Editing a minibinder against a Tox-SHH domain-containing protein

The target was a Tox-SHH domain-containing protein from Pseudomonadota.

Target sequence: MQSHHTIQDAWAKVNVSGYSRGSAPAILLPVSSQHSTVTALRNARRDERLANGQPKWGTSMEDEFRNSYRDLGAAGVSEKCKRKAIKQACKNFVENK

Starting minibinder: MNEIIDRLLDRHDRILEAVNKILKRLMRRAGPTPRSRRIARNILDNIFDPFISEFFPVVRKLQ

In silico complex, binder last:
């Protein structure tokens, strides 16, 4: 079982004022390959942005949430777990400004 | 403030849950395959996208 940040820690550090990794929304992924799959997808998008001369962490907050939901689905995470993770993250961003 | 956010999240959660139940029933009848799972995931992703477009403008207004 492995802890997984629903929204990328590195992105949030740059883009979210007052962000704290210690209180950041995270879920436990029971299969380590699920975490690795999401990480690979995140890295591929980061590398593409860099190849196109774009900022490494310049993704909009909306797209970070869309990508997170899609990445979890591609990794085989259940719909129930995905919905819970996104709801938690949405609430966290309202409270941790 | 949190009441409005909770209502929005609950509404979209119910929509996604209902659609997912329908898709699971269809996949059980047709046989869950890698292809049918990808199709179902794409449908759910497309339903999820409007939620994000609605959610963040609401959060900004409450600030």
């Amino acid at each position: 079982m492995q802890s997984h940040h629903t929204i990328q820690d590195a992105w949030a550090k740059v883009n979210v004022s007052g962000y704290s990794r210690g209180s950041a929304p995270a879920i436990l992924l029971p299969v380590s390959s699920q975490h690795s799959t999401v990480t690979a997808l995140r890295n591929a998008r980061r590398d593409e942005r860099l190849a196109n001369g774009q900022p490494k962490w310049g993704t909009s907050m909306e797209d970070e949430f869309r990508n997170s939901y899609r990445d979890l689905g591609a990794a085989g995470v259940s719909e129930k777990c995905k919905r819970k993770a996104i709801k938690q993250a949405c609430k966290n961003f309202v409270e941790n400004k | 403030m949190n009441e409005i956010i909770d209502r929005l999240l609950d509404r979209h959660d119910r929509i996604l849950e209902a659609v997912n139940k329908i898709l699971k029933r269809l996949m059980r009848r047709a046989g869950p395959t890698p292809r049918s799972r990808r199709i179902a995931r794409n449908i759910l992703d497309n339903i999820f996208d409007p939620f994000i477009s609605e959610f963040f403008p609401v959060v900004r207004k409450l600030q």

All structures and changes in binding described here were computed, not measured.

Mutant 1. Phe48Leu replaced a ring in the binder's second helix that rested against the target's Tyr69 and Ile86. Predicted affinity fell sharply. The mutant could not be placed reliably on the target, so the starting sequence remained the working design. Leucine is also hydrophobic, but probably could not fill the space of a broad, flat ring.

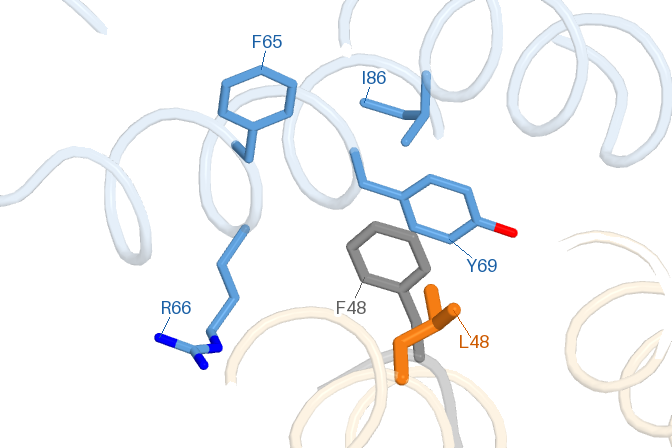
Phe48Leu beside the target's Phe65, Arg66, Tyr69 and Ile86, with the old side chain gray, the new one orange and target residues blue. The close-ups each come from a single predicted structure, whose polar contacts are dashed; the text goes by what most predictions agree on, which may be fewer bonds.

Mutant 2. Asp13Glu/Ile52Leu altered a first-helix aspartate that formed a salt bridge with the target's Arg83, and a second-helix isoleucine that lay against the target's Glu62, Phe65 and Arg66. Computed binding went down steeply, leaving no dependable model of the complex. Both edits preserved chemical character while changing reach or branching, which suggests that shape mattered at one or both sites.

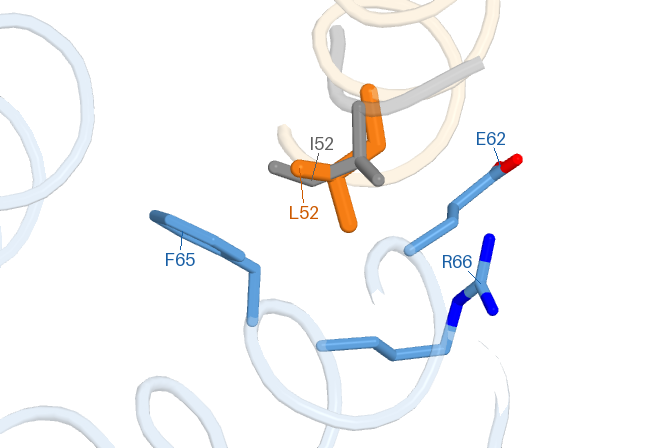
Ile52Leu with the target's Glu62, Phe65 and Arg66.

Mutant 3. Arg41Leu changed a second-helix residue that lay across the target's Gly73 and Ala74. The mutant was predicted to bind far more weakly, and its position on the target was uncertain. Those small residues offer little side-chain surface, and arginine may have needed its long, flexible stem to reach them.

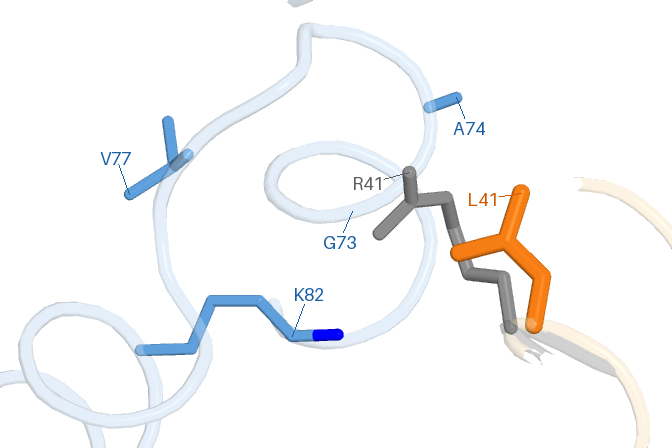
Arg41Leu, overlaid on the earlier design's pose, with the target's Gly73, Ala74, Val77 and Lys82.

Mutant 4. Asp6Gln/Lys21Ser edited the first helix, where Asp6 paired with the target's Lys91 and Lys21 had no lasting partner on the target. The combination was expected to reduce affinity greatly, and no convincing complex emerged. A salt bridge was given up, and serine favors helices less than lysine does, but the two effects could not be separated.

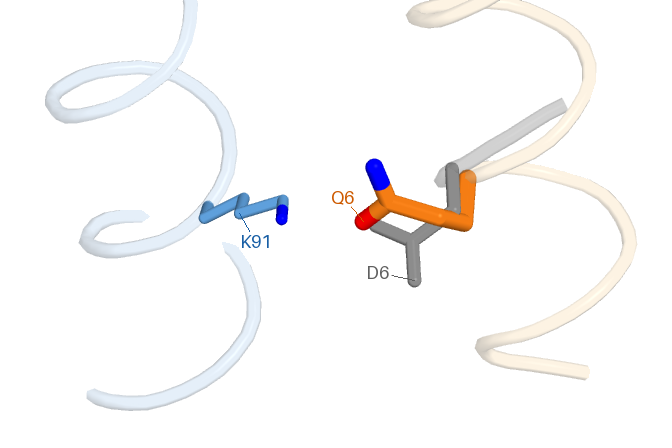
Asp6Gln, overlaid on the earlier design's pose, with the target's Lys91.

Mutant 5. Phe51Tyr/Arg60Met changed two second-helix residues, of which Phe51 touched the target's Cys90 and Arg60 made no regular contact. Predicted affinity dropped heavily, and the binding arrangement became uncertain. The added hydroxyl may have lacked a partner near the cysteine, although removing the arginine's charge could also have been responsible.

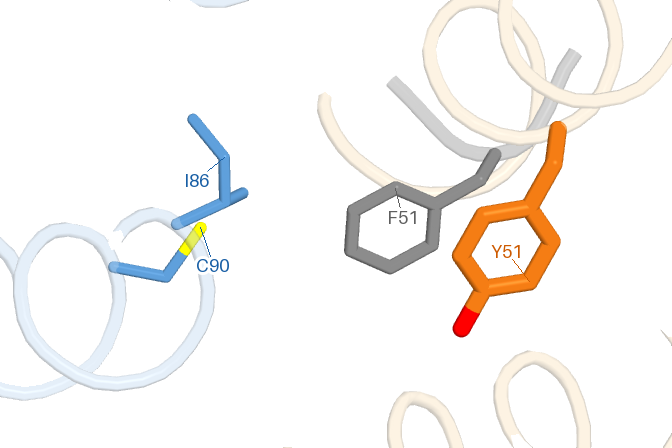
Phe51Tyr with the target's Ile86 and Cys90.

Mutant 6. Asn20Asp put a negative charge on a first-helix residue that touched the target's Glu79. Computed binding went up substantially, and this mutant became the working design. Asp20 still touched Glu79. The binder's Phe48 and Asp49 gained contact with the target's Arg66, Asp49 partly through a backbone hydrogen bond, while the binder's Phe51 drew away from the target's Cys90. Neighboring acids would normally repel, so the local contact did not explain the gain. The charge may have suited the largely basic surface beyond, or helped the second helix settle differently.

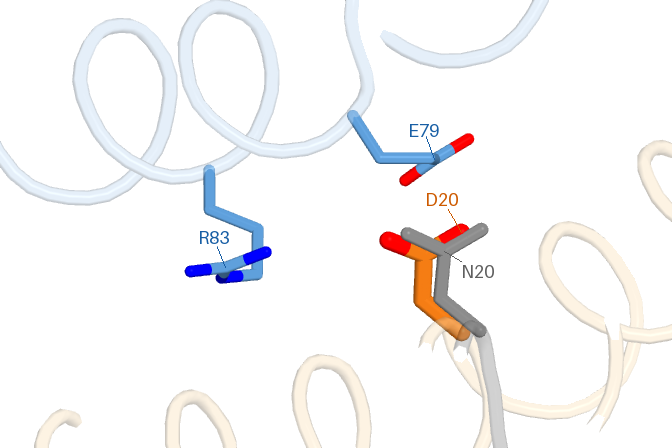
Asn20Asp with the target's Glu79 and Arg83.

Mutant 7. Leu16Trp/Arg41Thr enlarged a first-helix leucine that touched the target's Tyr69 and Arg83, and shortened the arginine lying over the target's Gly73 and Ala74. Predicted affinity fell far below that of the working design. Trp16 hydrogen-bonded to the target's Tyr69 and met its Glu79, Lys80 and Arg83, while Thr41 hydrogen-bonded to Glu79. Salt bridges were rearranged, with the binder's Asp10 losing the target's Lys87 and Asp13 gaining it, and the binder's Asp45 came close to the like-charged Glu79. The new bonds apparently did not compensate for a disturbed fit.

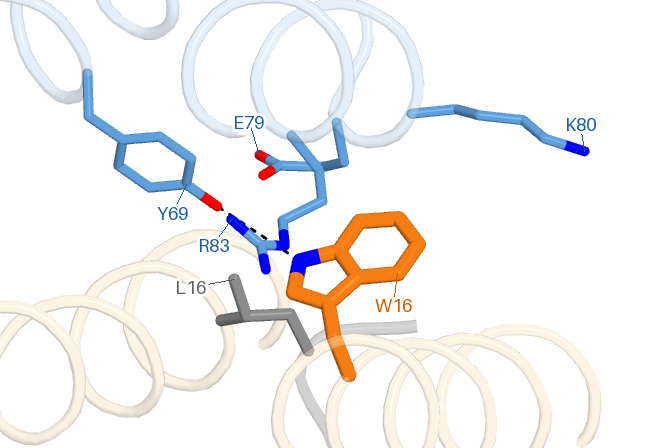
Leu16Trp with the target's Tyr69, Glu79, Lys80 and Arg83.

Mutant 8. Phe48Tyr added a hydroxyl to the ring now surrounded by the target's Phe65, Arg66, Tyr69 and Ile86. This edit was expected to reduce affinity severely, and the complex could not be modelled with confidence. Since leucine had also fared badly, the site seemed to need phenylalanine's shape, with little tolerance for a polar tip.

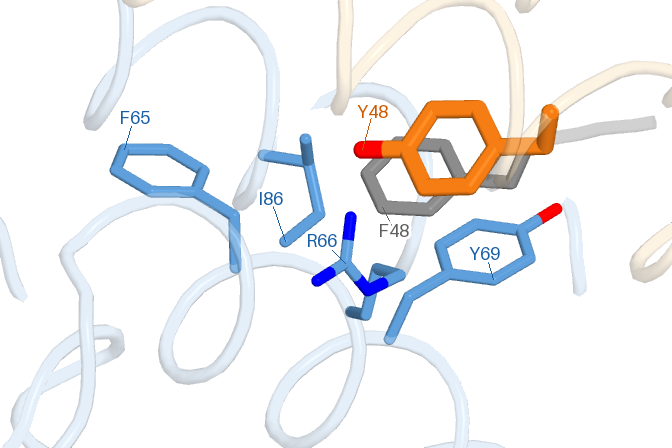
Phe48Tyr with the target's Phe65, Arg66, Tyr69 and Ile86.

Mutant 9. Asp6Gln/Asp45Asn neutralized two binder acids: Asp6, which by now only grazed the target's Lys91, and Asp45, which rested against the target's Arg70. The mutant was predicted to bind more tightly and became the working design. Gln6 brushed the target's Lys87 and Lys91, and Asn45 stayed against Arg70. The binder's Met1 gained contact with the target's Val94, as did its Phe56 and Val59 with the target's Phe93. Neither acid had been in a salt bridge, so losing their charges probably cost little, and the added hydrophobic contact may account for the gain. Neither edit could be credited alone. Asp6Gln had fared differently in mutant 4, with another partner edit and a salt bridge still to lose.

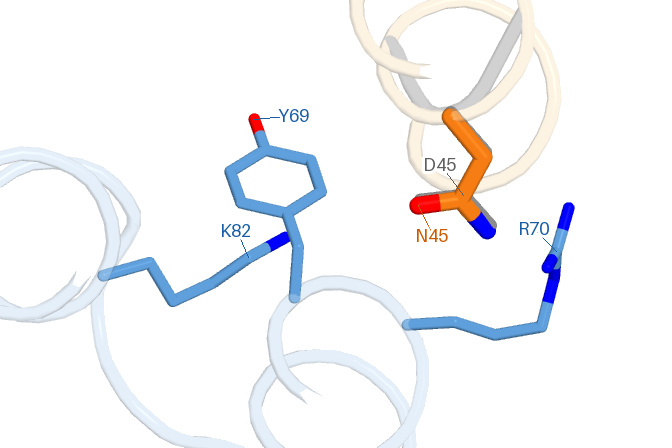
Asp45Asn with the target's Tyr69, Arg70 and Lys82.

Mutant 10. Glu17Ala trimmed a first-helix side chain that lay along the target's Arg83. Computed binding went down markedly. Alanine scarcely reached the arginine, and the binder's terminal Gln63 lost its hydrogen bond to the backbone of the target's Val94. Glutamate had probably supplied both contact surface and a complementary charge, even without a salt bridge.

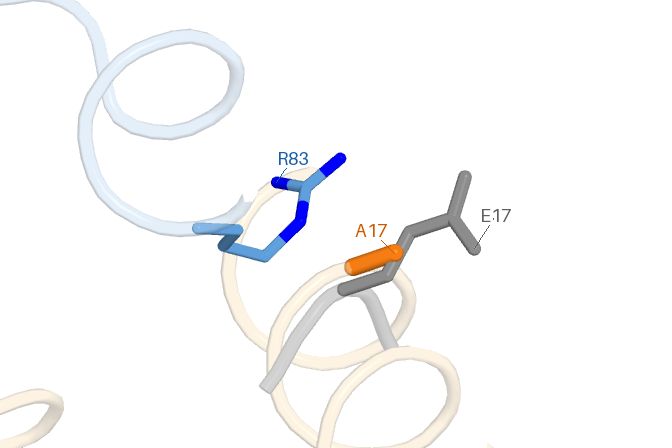
Glu17Ala with the target's Arg83.

Mutant 11. Asn46Pro/Phe51Leu changed two second-helix residues, Asn46 having no regular target partner and Phe51 only skimming the target's Cys90. Predicted affinity fell greatly, with no trustworthy placement of the binder. Proline cannot donate a backbone hydrogen bond and may have distorted the helix just before Phe48, though the lost ring at position 51 could also have mattered.

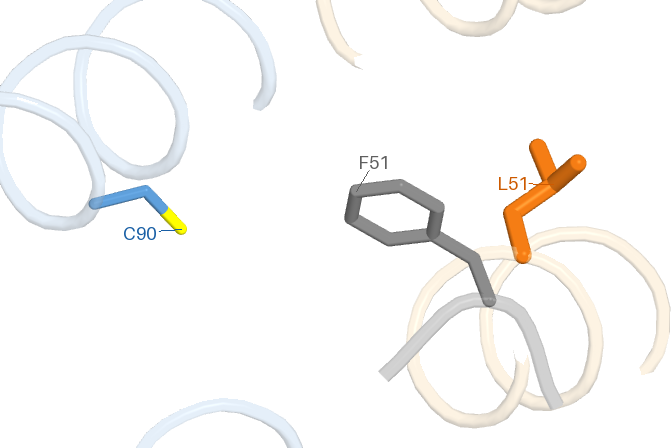
Phe51Leu with the target's Cys90.

Mutant 12. Ile5Thr/Phe55Trp altered a first-helix isoleucine touching the target's Val94 and a second-helix ring touching its Cys90 and Val94. The mutant was predicted to bind much more weakly, and its docking was unresolved. Threonine brought polarity to this hydrophobic patch and tryptophan brought extra bulk, either of which could have spoiled the fit.

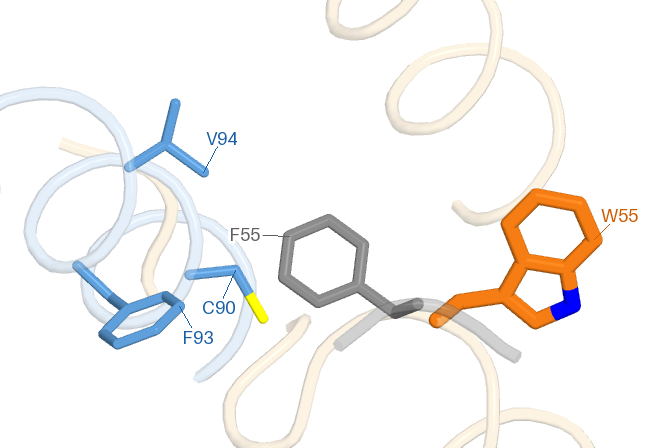
Phe55Trp, overlaid on the earlier design's pose, with the target's Cys90, Phe93 and Val94.

Mutant 13. Lys24Gln removed a charge from a first-helix position that did not engage the target. Computed binding was essentially unchanged, and the working design was retained. Glutamine also stayed clear of the target, and one long, polar, helix-compatible residue apparently served as well as another.

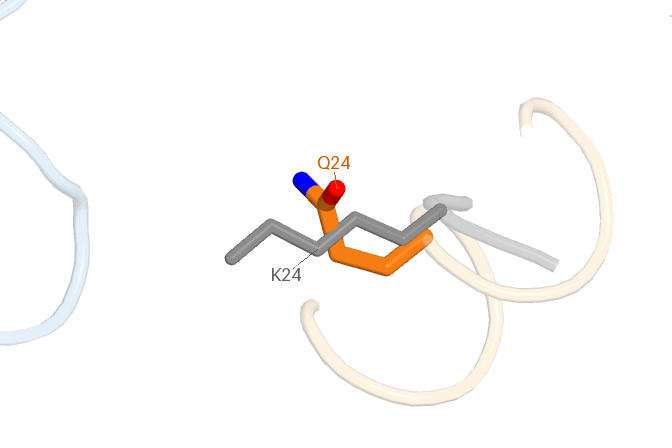
Lys24Gln, with no target residue near enough to draw.

Mutant 14. His12Asn/Pro57Arg changed one residue in each binder helix, neither in sustained contact with the target. Predicted affinity stayed about level, and the edits were not kept. The new side chains found no target partners. The binder's Phe51 gained contact with the target's Cys90, and its Phe55 with the target's Phe93, while its Val59 and Gln63 lost their hold around Phe93 and Val94. These shifts may have roughly cancelled.

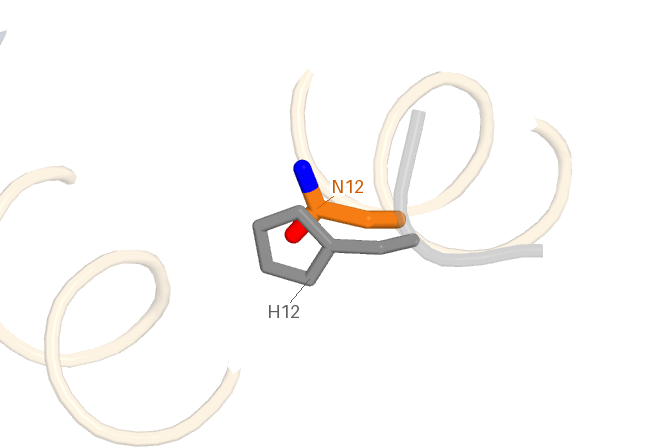
His12Asn, with no target residue close enough to show.

Mutant 15. Pro34Ala replaced a proline at the start of the second helix, away from the target. Computed binding held about steady, so the working design stood. Alanine made no target contact either, and both residues are readily accommodated in a helix's first turn.

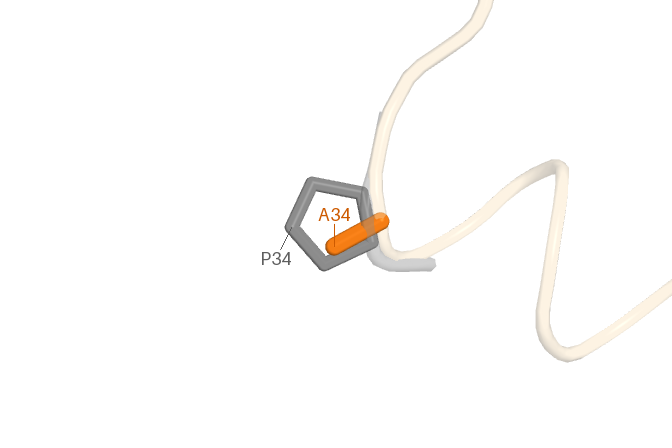
Pro34Ala, with no target residue within drawing distance.

Mutant 16. Leu8Val shortened a first-helix residue that had no consistent contact with the target. The edit was expected to reduce affinity considerably. Val8 likewise stayed off the target, but the binder's Met1 and Phe55 lost contact with the target's Val94, and its Leu16 with the target's Tyr69. Valine is smaller and less suited to a helix, so it may have unsettled the fold that positioned those residues.

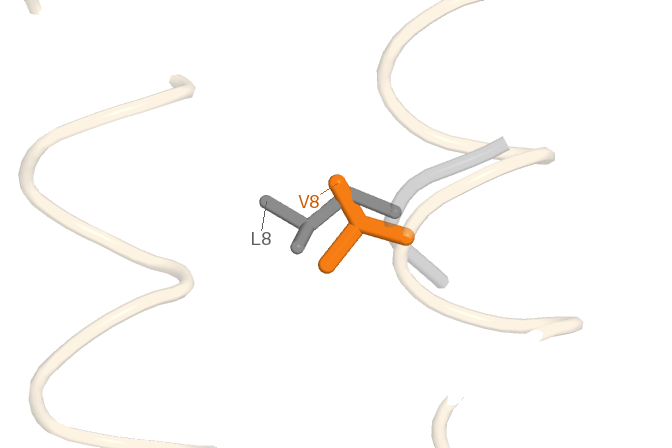
Leu8Val, with no target residue near enough to appear.

Mutant 17. Glu17Asn/Phe55Ile replaced the binder glutamate beside the target's Arg83 and the ring covering the target's Cys90 and Val94. Predicted affinity fell a long way. Asn17 kept touching Arg83 and hydrogen-bonded to it, but Ile55 only grazed Cys90. The binder's Met1 also left the target's Lys91 and Val94, and its Ile52 left the target's Phe65. The hydrogen bond seemingly could not offset the lost charge, the lost ring or both.

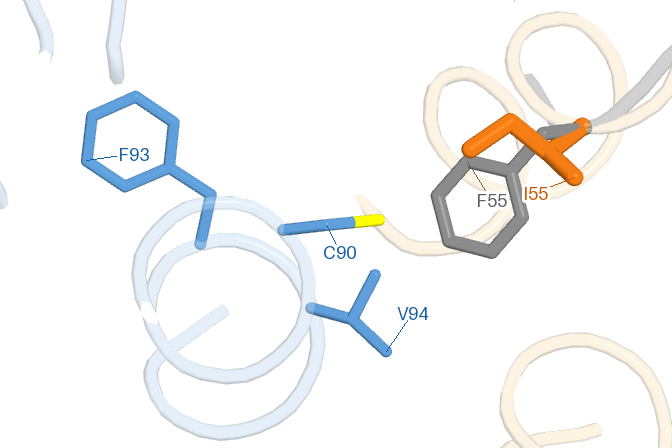
Phe55Ile with the target's Cys90, Phe93 and Val94.

Mutant 18. Asp13Phe/Gln63Leu put hydrophobic residues in place of the binder's salt bridge to the target's Arg83 and its hydrogen bond to the backbone of the target's Val94. Computed binding went down sharply. Phe13 leaned against the target's Lys87 and Leu63 against its Lys97, while the binder's Leu16 lost the target's Tyr69 and Arg83, and its Arg41 lost the target's Ala74. Nonpolar contact with flexible lysines was probably a poor exchange for specific polar bonds.

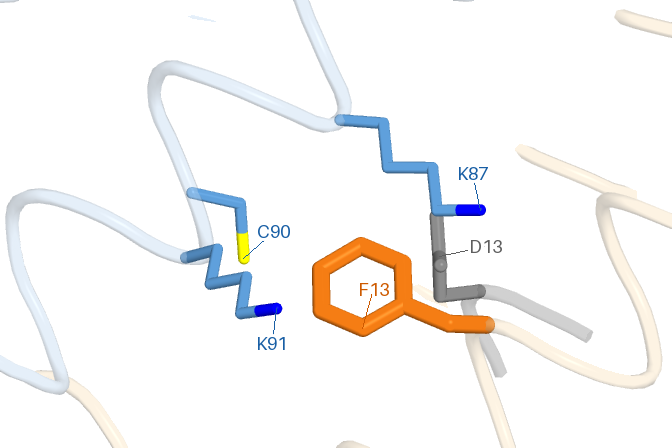
Asp13Phe, with the old binder overlaid on the new pose, beside the target's Lys87, Cys90 and Lys91.

Mutant 19. Arg41Gln/Phe48Glu changed the binder residues lying over the target's Gly73 and Ala74 and against its Arg66, Tyr69 and Ile86. The mutant was predicted to bind far more weakly, and no reliable complex was obtained. Despite the nearby Arg66, a carboxylate probably suited the partly hydrophobic site poorly. Both positions had proved sensitive on their own, so either edit might have sufficed.

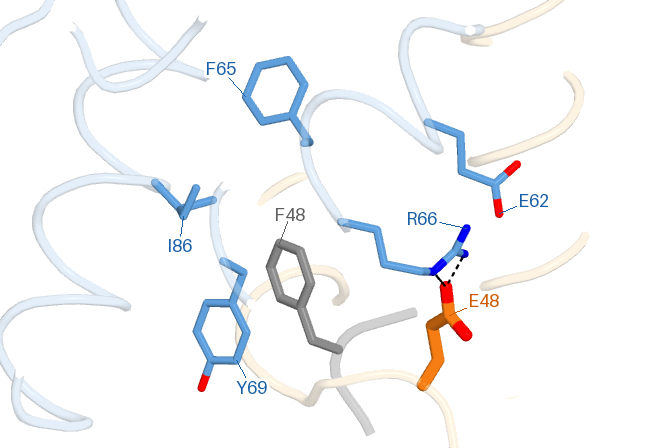
Phe48Glu with the target's Glu62, Phe65, Arg66, Tyr69 and Ile86.

The best design overall was mutant 9, which carried Asp6Gln/Asn20Asp/Asp45Asn. It had a confidently modelled interface and was predicted to bind much more tightly than the starting design.

Final sequence: MNEIIQRLLDRHDRILEAVDKILKRLMRRAGPTPRSRRIARNILNNIFDPFISEFFPVVRKLQ

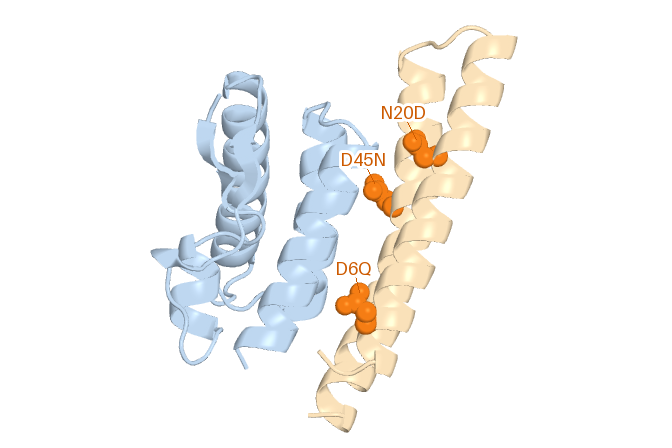
The final complex, with the target pale blue, the binder pale orange and the side chains that differ from the start as orange spheres.

The predictions favored a closely fitted hydrophobic center. The binder's Phe48 lay against the target's Arg66, Tyr69 and Ile86, and neither leucine nor tyrosine could stand in for it. The binder's Ile52 and Phe56 covered the target's Glu62 and Phe65, and its Leu16 met Tyr69. Its Met1, Ile5, Leu9, Phe55 and Val59 gathered over the target's Cys90, Phe93 and Val94. Mutants with a larger or smaller residue at binder position 55 fared badly, though each carried another edit.

Around this center, the predictions favored acids facing the target's basic residues: the binder's Asp10 at Lys87, Asp13 and Glu17 at Arg83, and Asp49 at Arg70. They also favored aspartate at binder position 20, the long Arg41 over the target's Gly73 and Ala74, and neutral amides at binder positions 6 and 45 when introduced together. The final model added a salt bridge from the binder's Arg60 to the target's Glu62, and hydrogen bonds from its Ser53 and Gln63 to the target's Arg66 and Val94 backbone.

The predictions argued against reshaping the central hydrophobic residues, shortening Glu17 or Arg41, trading polar bonds for nonpolar contact, or altering Leu8, which seemed to support the binder's fold. The edits tried at binder positions 12, 24, 34 and 57 made little difference to computed binding.